The binder covers a patch of a cupin 2 conserved barrel domain protein made mostly of loops, including a glycine- and threonine-rich stretch near the start of the chain, together with a few strand residues and a little helix. All structures and binding outcomes here are computed predictions, and none comes from an experiment.

Target sequence: MLIVAKEADLRIGTGRTVRFEGEGYGSGISYFHVENEPGQGPDAHVHPYSETWVVLAGTAHMRTADGETLAHAGDVVVVGPDTAHAFRAAGTETLRMMCIHASPRIQQEFLADDESERLAVAF

Starting minibinder, 93 residues: GIEDYAEALERAREVAAELARLARTSASRRRIVRAFIEVARASFEGGEPFELDSVYQNLNGASPEFVRLLEELEALLKFLGAERYREIVEILR

Co-folded model of the target and the binder:
Amino acid sequence: MLIVAKEADLRIGTGRTVRFEGEGYGSGISYFHVENEPGQGPDAHVHPYSETWVVLAGTAHMRTADGETLAHAGDVVVVGPDTAHAFRAAGTETLRMMCIHASPRIQQEFLADDESERLAVAF
Amino acid sequence: GIEDYAEALERAREVAAELARLARTSASRRRIVRAFIEVARASFEGGEPFELDSVYQNLNGASPEFVRLLEELEALLKFLGAERYREIVEILR
Repeated sequence: MLIVAKEADLRIGTGRTVRFEGEGYGSGISYFHVENEPGQGPDAHVHPYSETWVVLAGTAHMRTADGETLAHAGDVVVVGPDTAHAFRAAGTETLRMMCIHASPRIQQEFLADDESERLAVAF
Repeated sequence: GIEDYAEALERAREVAAELARLARTSASRRRIVRAFIEVARASFEGGEPFELDSVYQNLNGASPEFVRLLEELEALLKFLGAERYREIVEILR
């Protein structure tokens, strides 16, 4: 069985974020494709599965409970299960990145507000 | 026209009330609604583009219904503009 999902049908809101949940398509993964301007990114969160980030353009400033790093175009970053993480678009270019979840459903659990703020403050 | 604007305003009130109701019992949903309010304020008061990508990237297994309501409210506020957004976000609070 071959299914084609059009990007326009997966884009959420009026912006540039694409959200794919594989459950509806018989796929074992889900993902966000993001196009973030410098400084933009999600709040800190955790998943019960691994997440793989593929940087397609720009630079991601990535933080986990255990450390931080920059990831550039061409880099792949893996965050293991139950590891708190966040990212921001860094530098002056738009960040374009695939955030692939090892699950057919996206499951995110945000940290408590004070924990999330502590992680985000280092940006 | 005018009746389109009045209909949009009434719908925005309804959508905001439903989002507030859904967020009342969910810390995750309340966080999303707060972020929505802050983006609206930055846009309509600060002149920033009204873009919710960071908000949508925080969605936590949120039901399709909750996501659709957020998308609908986004579109309604873009149509209604700066004069009415404060009323609508107060309903969200």

Each trial makes a change to the binder and compares the variant with the incumbent, the best design so far.

Problem: Binder Asn60, in a loop, hydrogen-bonds to the backbone of target Gln108 and rests against that residue and Phe110. What is the predicted impact of Asn60Phe on binding strength?

Solution: Predicted binding strength decreases, so the starting design stays. The variant cannot be placed reliably on the target. Phenylalanine has no side-chain amide, and its extra bulk probably cannot make up for the missing hydrogen bond.

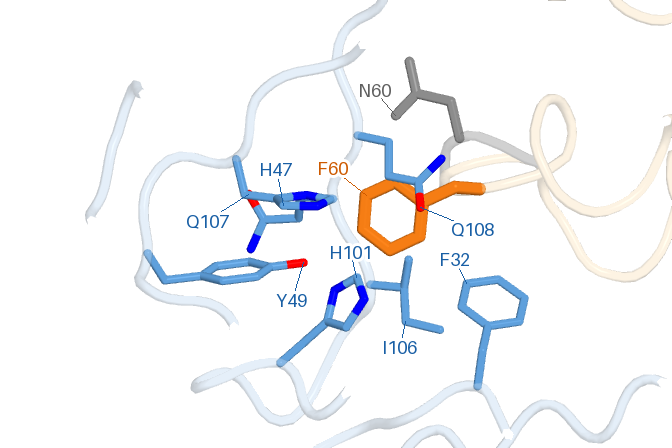
Asn60Phe, with the old side chain in gray, the new one in orange and target residues, including Ile106, Gln107 and Gln108, in blue. In every panel, a dashed line is a polar contact in that particular model; the discussion ignores those that don't recur across predictions.

Problem: Arg31, in the binder's second helix, forms a salt bridge with target Asp43 and lies against target Phe110. How should Arg31Lys rank against the incumbent?

Solution: Below it in predicted binding, so arginine is kept. No dependable bound arrangement emerges. Lysine preserves the positive charge, which suggests that arginine's reach or its flat guanidinium group, well suited to an aromatic neighbour, also matters.

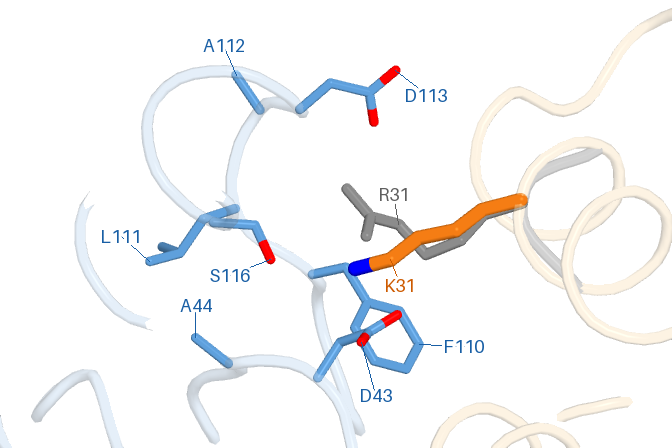
Arg31Lys beside target Asp43, Phe110 and Asp113.

Problem: Tyr56, in the binder's third helix, sits against target Ile12 and Gly13. Is Tyr56Leu likely to strengthen binding?

Solution: No, it is predicted to weaken it and is set aside. The variant's position is uncertain. Glycine leaves the target backbone exposed, and a broad ring may cover that surface better than branched leucine does.

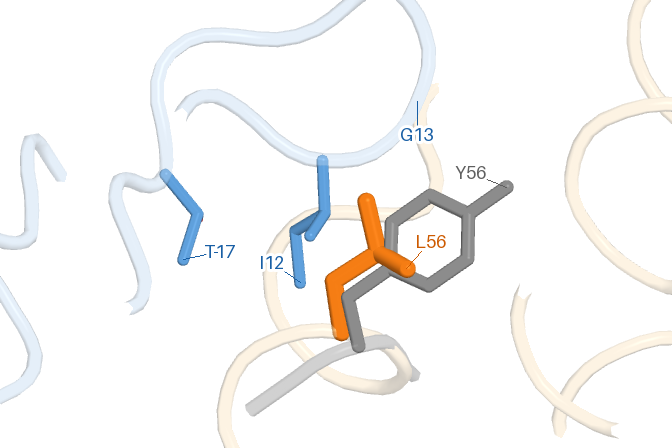
Tyr56Leu near target Ile12, Gly13 and Thr17.

Problem: Gly61, in a binder loop, only grazes target Arg19. State whether Gly61Glu is favourable or unfavourable for binding.

Solution: Unfavourable, by prediction, so glycine remains. Although glutamate could in principle pair with arginine, no convincing complex results. The loop may need glycine's small size or its freedom to adopt unusual backbone angles.

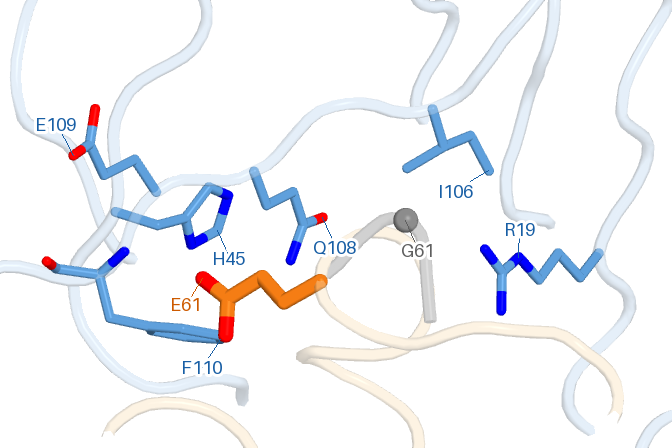
Gly61Glu with target Arg19, His45, Gln108 and Phe110.

Problem: Ser54, in the binder's third helix, lightly brushes target Gln40 and Gly41. With Ser54Asp, does the binder become less sticky toward the target?

Solution: Yes, it is predicted to be less sticky, and the change is dropped. Its contacts cannot be assigned with confidence. A larger, charged side chain may be hard to accommodate so close to the target loop.

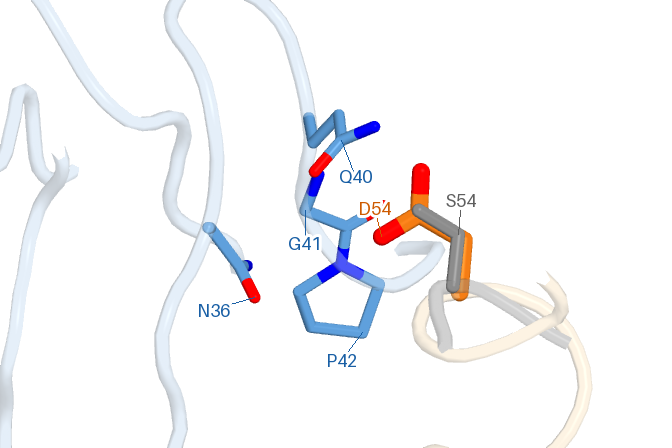
Ser54Asp alongside target Asn36, Gln40, Gly41 and Pro42.

Problem: Glu71, in the binder's fourth helix, touches target Gly13 and hydrogen-bonds to its backbone. The claim is that Glu71Asp and the incumbent bind about equally. True or false?

Solution: False; the variant is predicted to bind far better and becomes the incumbent. Asp71 lies against target Gly13 and Thr14 and hydrogen-bonds to the Thr14 backbone. Binder Tyr56 also gains a hydrogen bond to that backbone and contact with target Gly15. The same charge on a shorter side chain probably lets the target loop settle closer.

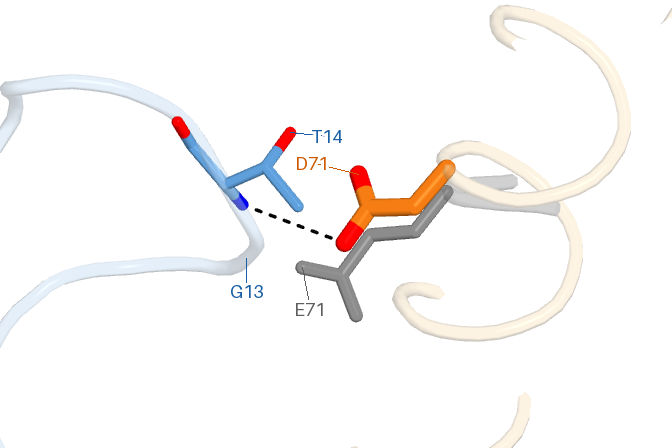
Glu71Asp next to target Gly13 and Thr14.

Problem: Binder Tyr56 now contacts target Ile12, Gly13 and Gly15 and hydrogen-bonds to the target's Thr14 backbone. Identify the expected impact of Tyr56Phe on binding strength.

Solution: Computed binding strength falls sharply, and tyrosine stays. No trustworthy placement is found. Phenylalanine lacks only the hydroxyl, so that group, perhaps through its backbone hydrogen bond, appears important here. Its absence could also help explain the earlier leucine result.

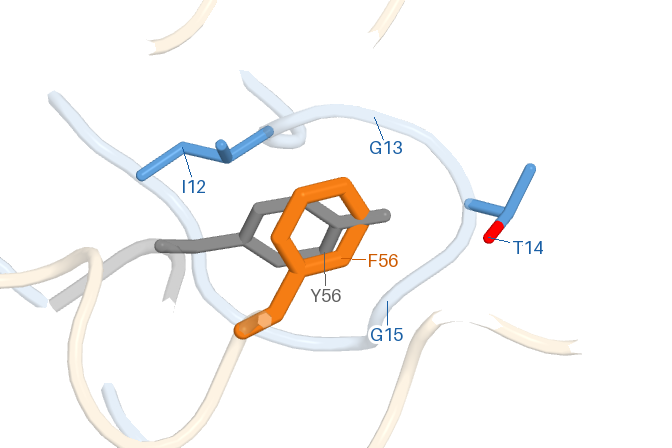
Tyr56Phe beside the target stretch from Ile12 to Gly15.

Problem: Asn58, in the binder's third helix, hydrogen-bonds to the backbone and side chain of target Asp43 and nestles against that residue and Phe110. Where should Asn58His rank against the incumbent?

Solution: Far below it in predicted binding, so asparagine is retained. How the variant would dock is unclear. Histidine can form hydrogen bonds too, but its bulkier ring probably cannot reproduce the geometry of the small amide.

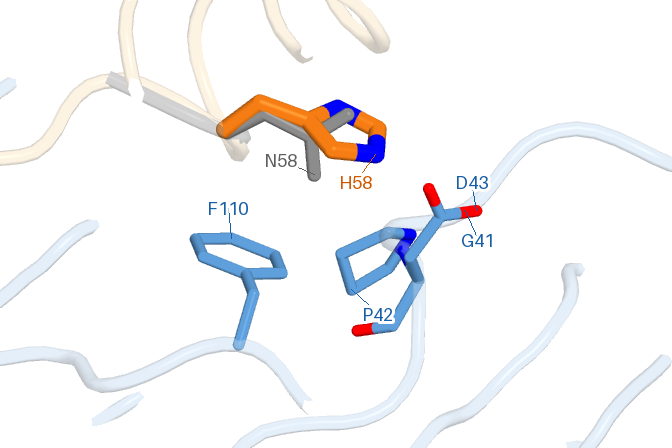
Asn58His with target Gly41, Pro42, Asp43 and Phe110.

Problem: Glu51, in a binder loop, makes a salt bridge with target Arg16 and a hydrogen bond with target Gln40. Is Glu51Ala likely to strengthen binding?

Solution: No, it is predicted to be about neutral, and the incumbent stands. Ala51 scarcely reaches target Gln40. Binder Pro49 gains contact with target Glu37, while binder Asn58 loses its hydrogen bond to the target's Asp43 side chain. The salt bridge may contribute little overall, as is common for charge pairs exposed to water.

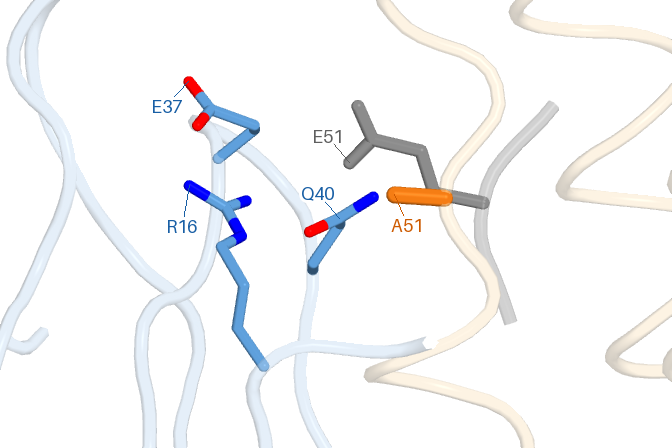
Glu51Ala near target Arg16, Glu37 and Gln40.

Problem: With Asp71 in the binder, Tyr56 still covers target Ile12, Gly13 and Gly15 and bonds to the target's Thr14 backbone. Is Tyr56Leu favourable or unfavourable in this setting?

Solution: Strongly unfavourable for predicted binding, so it is not kept. The variant has no well-defined place on the target. Leucine offers neither ring nor hydroxyl, and the larger penalty this time may reflect tyrosine having more contacts to lose.

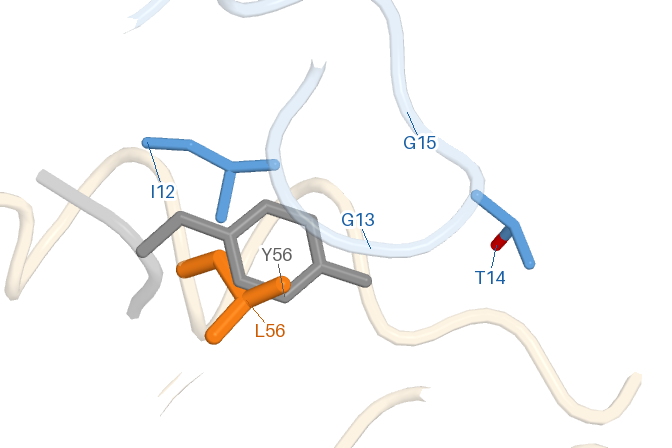
Tyr56Leu with target Ile12, Gly13, Thr14 and Gly15.

Problem: Binder Glu51 still pairs with target Arg16 and hydrogen-bonds to target Gln40. Does Glu51Thr make the binder less sticky?

Solution: No, it is predicted to become stickier, and Glu51Thr joins Glu71Asp in the incumbent. Thr51 gives up the salt bridge and only skims target Gln40, while binder Tyr56 gains a hydrogen bond to target Thr14. Since alanine is neutral in effect, removing the charge is unlikely to be the whole reason. Threonine's branched, hydroxyl-bearing side chain may favour a useful loop shape.

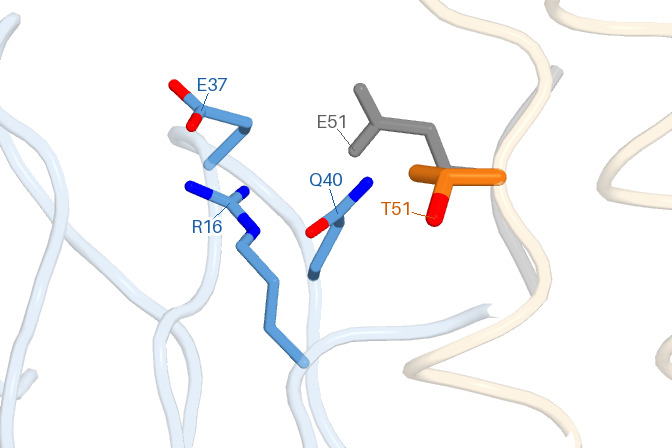
Glu51Thr beside target Arg16, Glu37 and Gln40.

Problem: Ala62, in a binder loop, makes no lasting contact with the target. The claim is that Ala62Pro binds about as well as the incumbent. True or false?

Solution: False; it is predicted to bind far worse, and alanine stays. There is no reliable complex, and contacts do not explain the drop. Proline restricts the backbone and removes its amide hydrogen, which might distort the loop carrying binder Asn60.

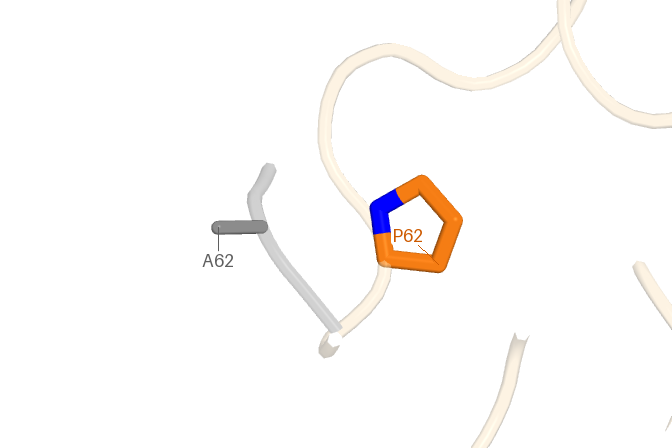
Ala62Pro, with no target residue close enough to be drawn.

Problem: Ile32, in the binder's second helix, has no persistent contact with the target. What impact is Ile32Gly expected to have on binding strength?

Solution: Predicted binding strength increases, and the change is carried forward. Gly32 makes no steady contact either. Elsewhere, binder Arg34 gains a salt bridge with target Asp43, and binder Asp53 gains packing and a salt bridge with target Arg16. Binder Ser54 loses a hydrogen bond to the target's Gly41 backbone, and binder Tyr56 loses its contact with target Gly13 and its hydrogen bond to Thr14. The benefit seems indirect, perhaps a small adjustment in how the helices sit.

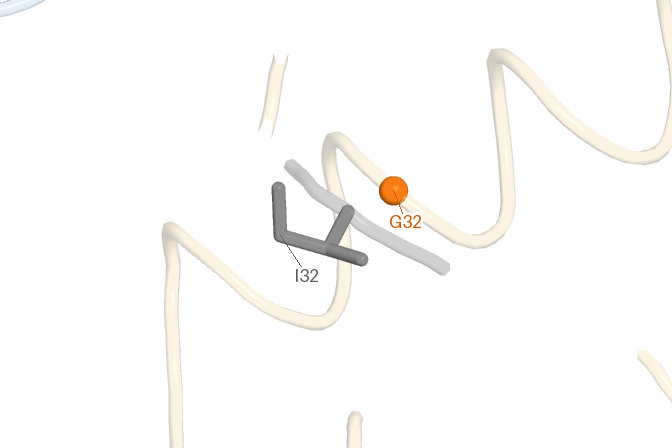
Ile32Gly, with no target residue near enough to appear.

Problem: Asp53, in the binder's third helix, hydrogen-bonds to the backbones of target Arg16 and Thr17 and to the Thr17 side chain. It also lies against Arg16 and forms a salt bridge with it. How should Asp53Ala rank against the incumbent?

Solution: Far below it in predicted binding, so aspartate remains. Ala53 has no stable contact, and the binder shifts on the target. Binder Tyr56 leaves target Gly15, binder Val67 leaves target Ile12, and binder Asn60 loses its bond to the target's Gln108 backbone. Such scattered losses suggest that the aspartate anchors the whole arrangement.

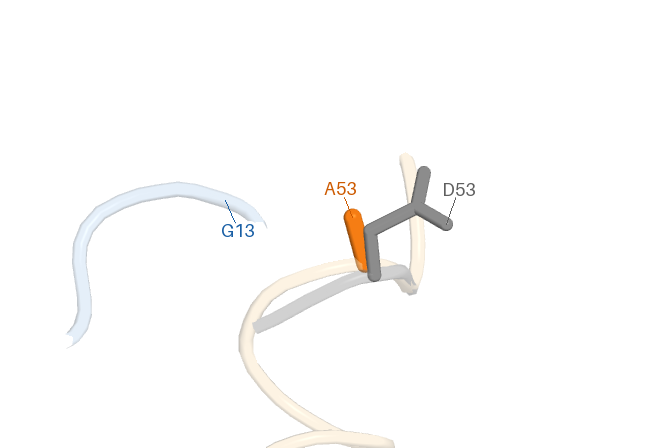
Asp53Ala shown with target Gly13.

Problem: In the present incumbent, binder Ala62 just brushes target Arg19. Is Ala62Pro likely to strengthen binding here?

Solution: No, it is predicted to weaken it greatly and is again discarded. The binder's placement is unresolved. A similar result with either isoleucine or glycine at binder position 32 supports the idea that proline does not suit this loop's backbone.

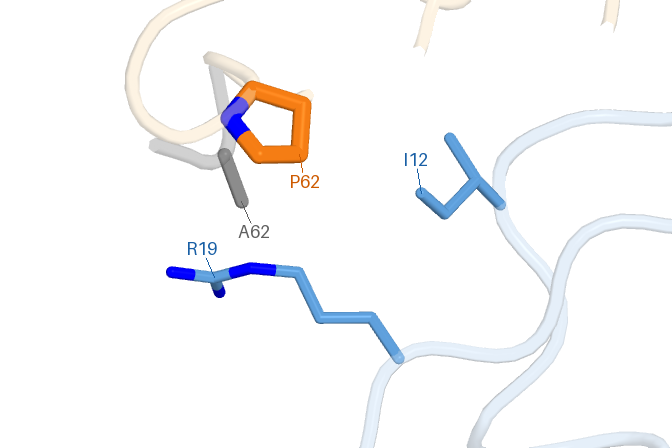
Ala62Pro near target Ile12 and Arg19.

Problem: Binder Asn58 now rests on target Pro42 and Asp43 and hydrogen-bonds to the latter's backbone. State whether Asn58Gln is favourable or unfavourable for binding.

Solution: Unfavourable, as computed, so the incumbent holds. Gln58 keeps those contacts and reaches target Phe110, and the backbone of binder Gln57 gains a hydrogen bond to target Gln108. However, binder Asp53 loses its salt bridge with target Arg16. The longer amide may fit locally at a cost elsewhere, and together with histidine it points to a preference for a compact side chain.

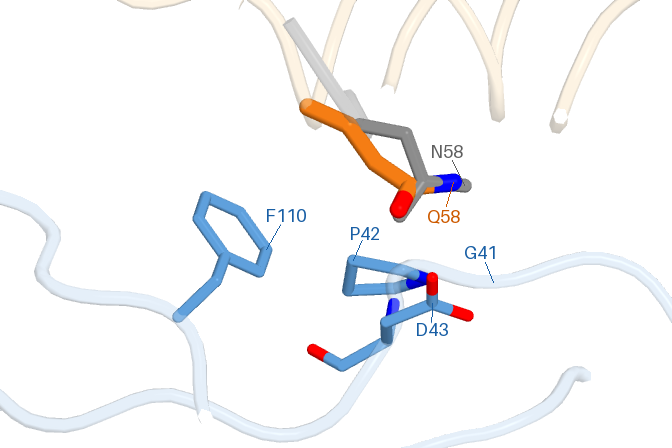
Asn58Gln alongside target Gly41, Pro42, Asp43 and Phe110.

Problem: Binder Asp53 holds target Arg16 and Thr17 through hydrogen bonds and pairs with the arginine's charge. With Asp53Ile, does the binder become less sticky?

Solution: Yes, far less sticky by prediction, and the change is rejected. No credible bound position emerges. Isoleucine has more bulk than alanine but likewise lacks a polar group, so simply filling the space appears insufficient.

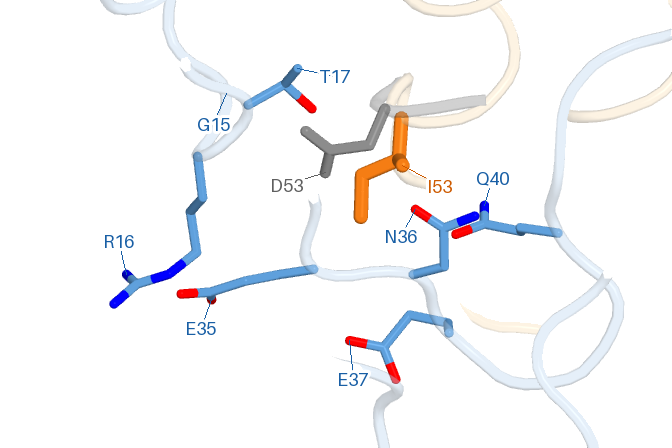
Asp53Ile among target Gly15, Arg16, Thr17 and Asn36.

Problem: Binder Asp53 keeps the same ties to target Arg16 and Thr17. The claim is that Asp53Pro and the incumbent bind about equally. True or false?

Solution: False; the variant is predicted to bind far worse, and the incumbent is unchanged. The complex cannot be modelled with confidence. Proline may strain the backbone, but loss of the carboxylate is the simplest explanation shared with alanine and isoleucine.

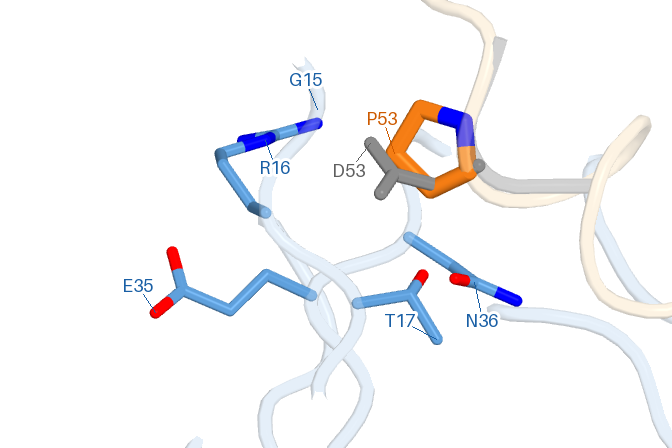
Asp53Pro beside target Gly15, Arg16, Thr17, Glu35 and Asn36.

The best design overall is Ile32Gly/Glu51Thr/Glu71Asp. It is predicted to bind far better than the start, and its interface is modelled with confidence.

Final sequence: GIEDYAEALERAREVAAELARLARTSASRRRGVRAFIEVARASFEGGEPFTLDSVYQNLNGASPEFVRLLDELEALLKFLGAERYREIVEILR

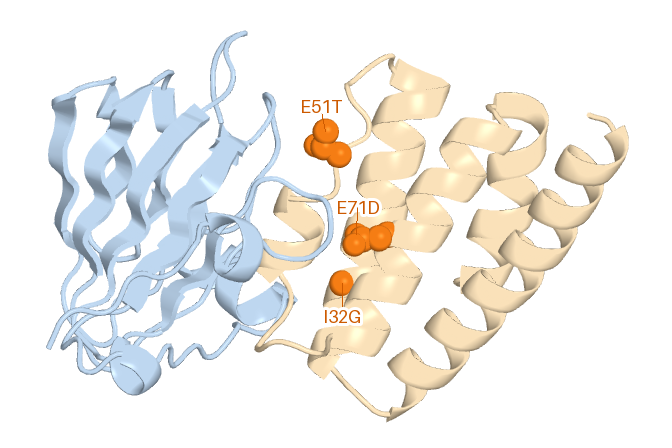
The whole final complex, with the target in pale blue, the binder in pale orange and the side chains that differ from the start as orange spheres.

What does this target want from a binder? The predictions favour side chains of just the right length to hydrogen-bond to the exposed backbone of its loops. The binder's third helix carries much of the interface, with aspartate at 53 for target Arg16 and Thr17, tyrosine at 56 against target Ile12 and Gly15, and compact asparagine at 58 for target Pro42 and Asp43. Tyrosine is preferred to phenylalanine and leucine where tested, although its hydrogen bonding to target Thr14 is absent from the final model. Binder Gln57 bonds to target Thr17 and Asn36, but no trial tests it.

Around that helix, the predictions favour a short acid at binder position 71 for target Gly13 and Thr14, asparagine at 60 for the target's Gln108 backbone, and arginine over lysine at 31 beside target Asp43 and Phe110. Binder Arg34, also untested, pairs with target Asp43 and Asp113. Threonine is favoured at binder position 51, where it hydrogen-bonds to target Gln40 in the final model, and glycine at 32 seems to help indirectly.

The binder changes to avoid, by these predictions, are nonpolar replacements at 53, larger side chains at 58, phenylalanine at 60, acids in place of the small residues at 54 and 61, and proline at 62.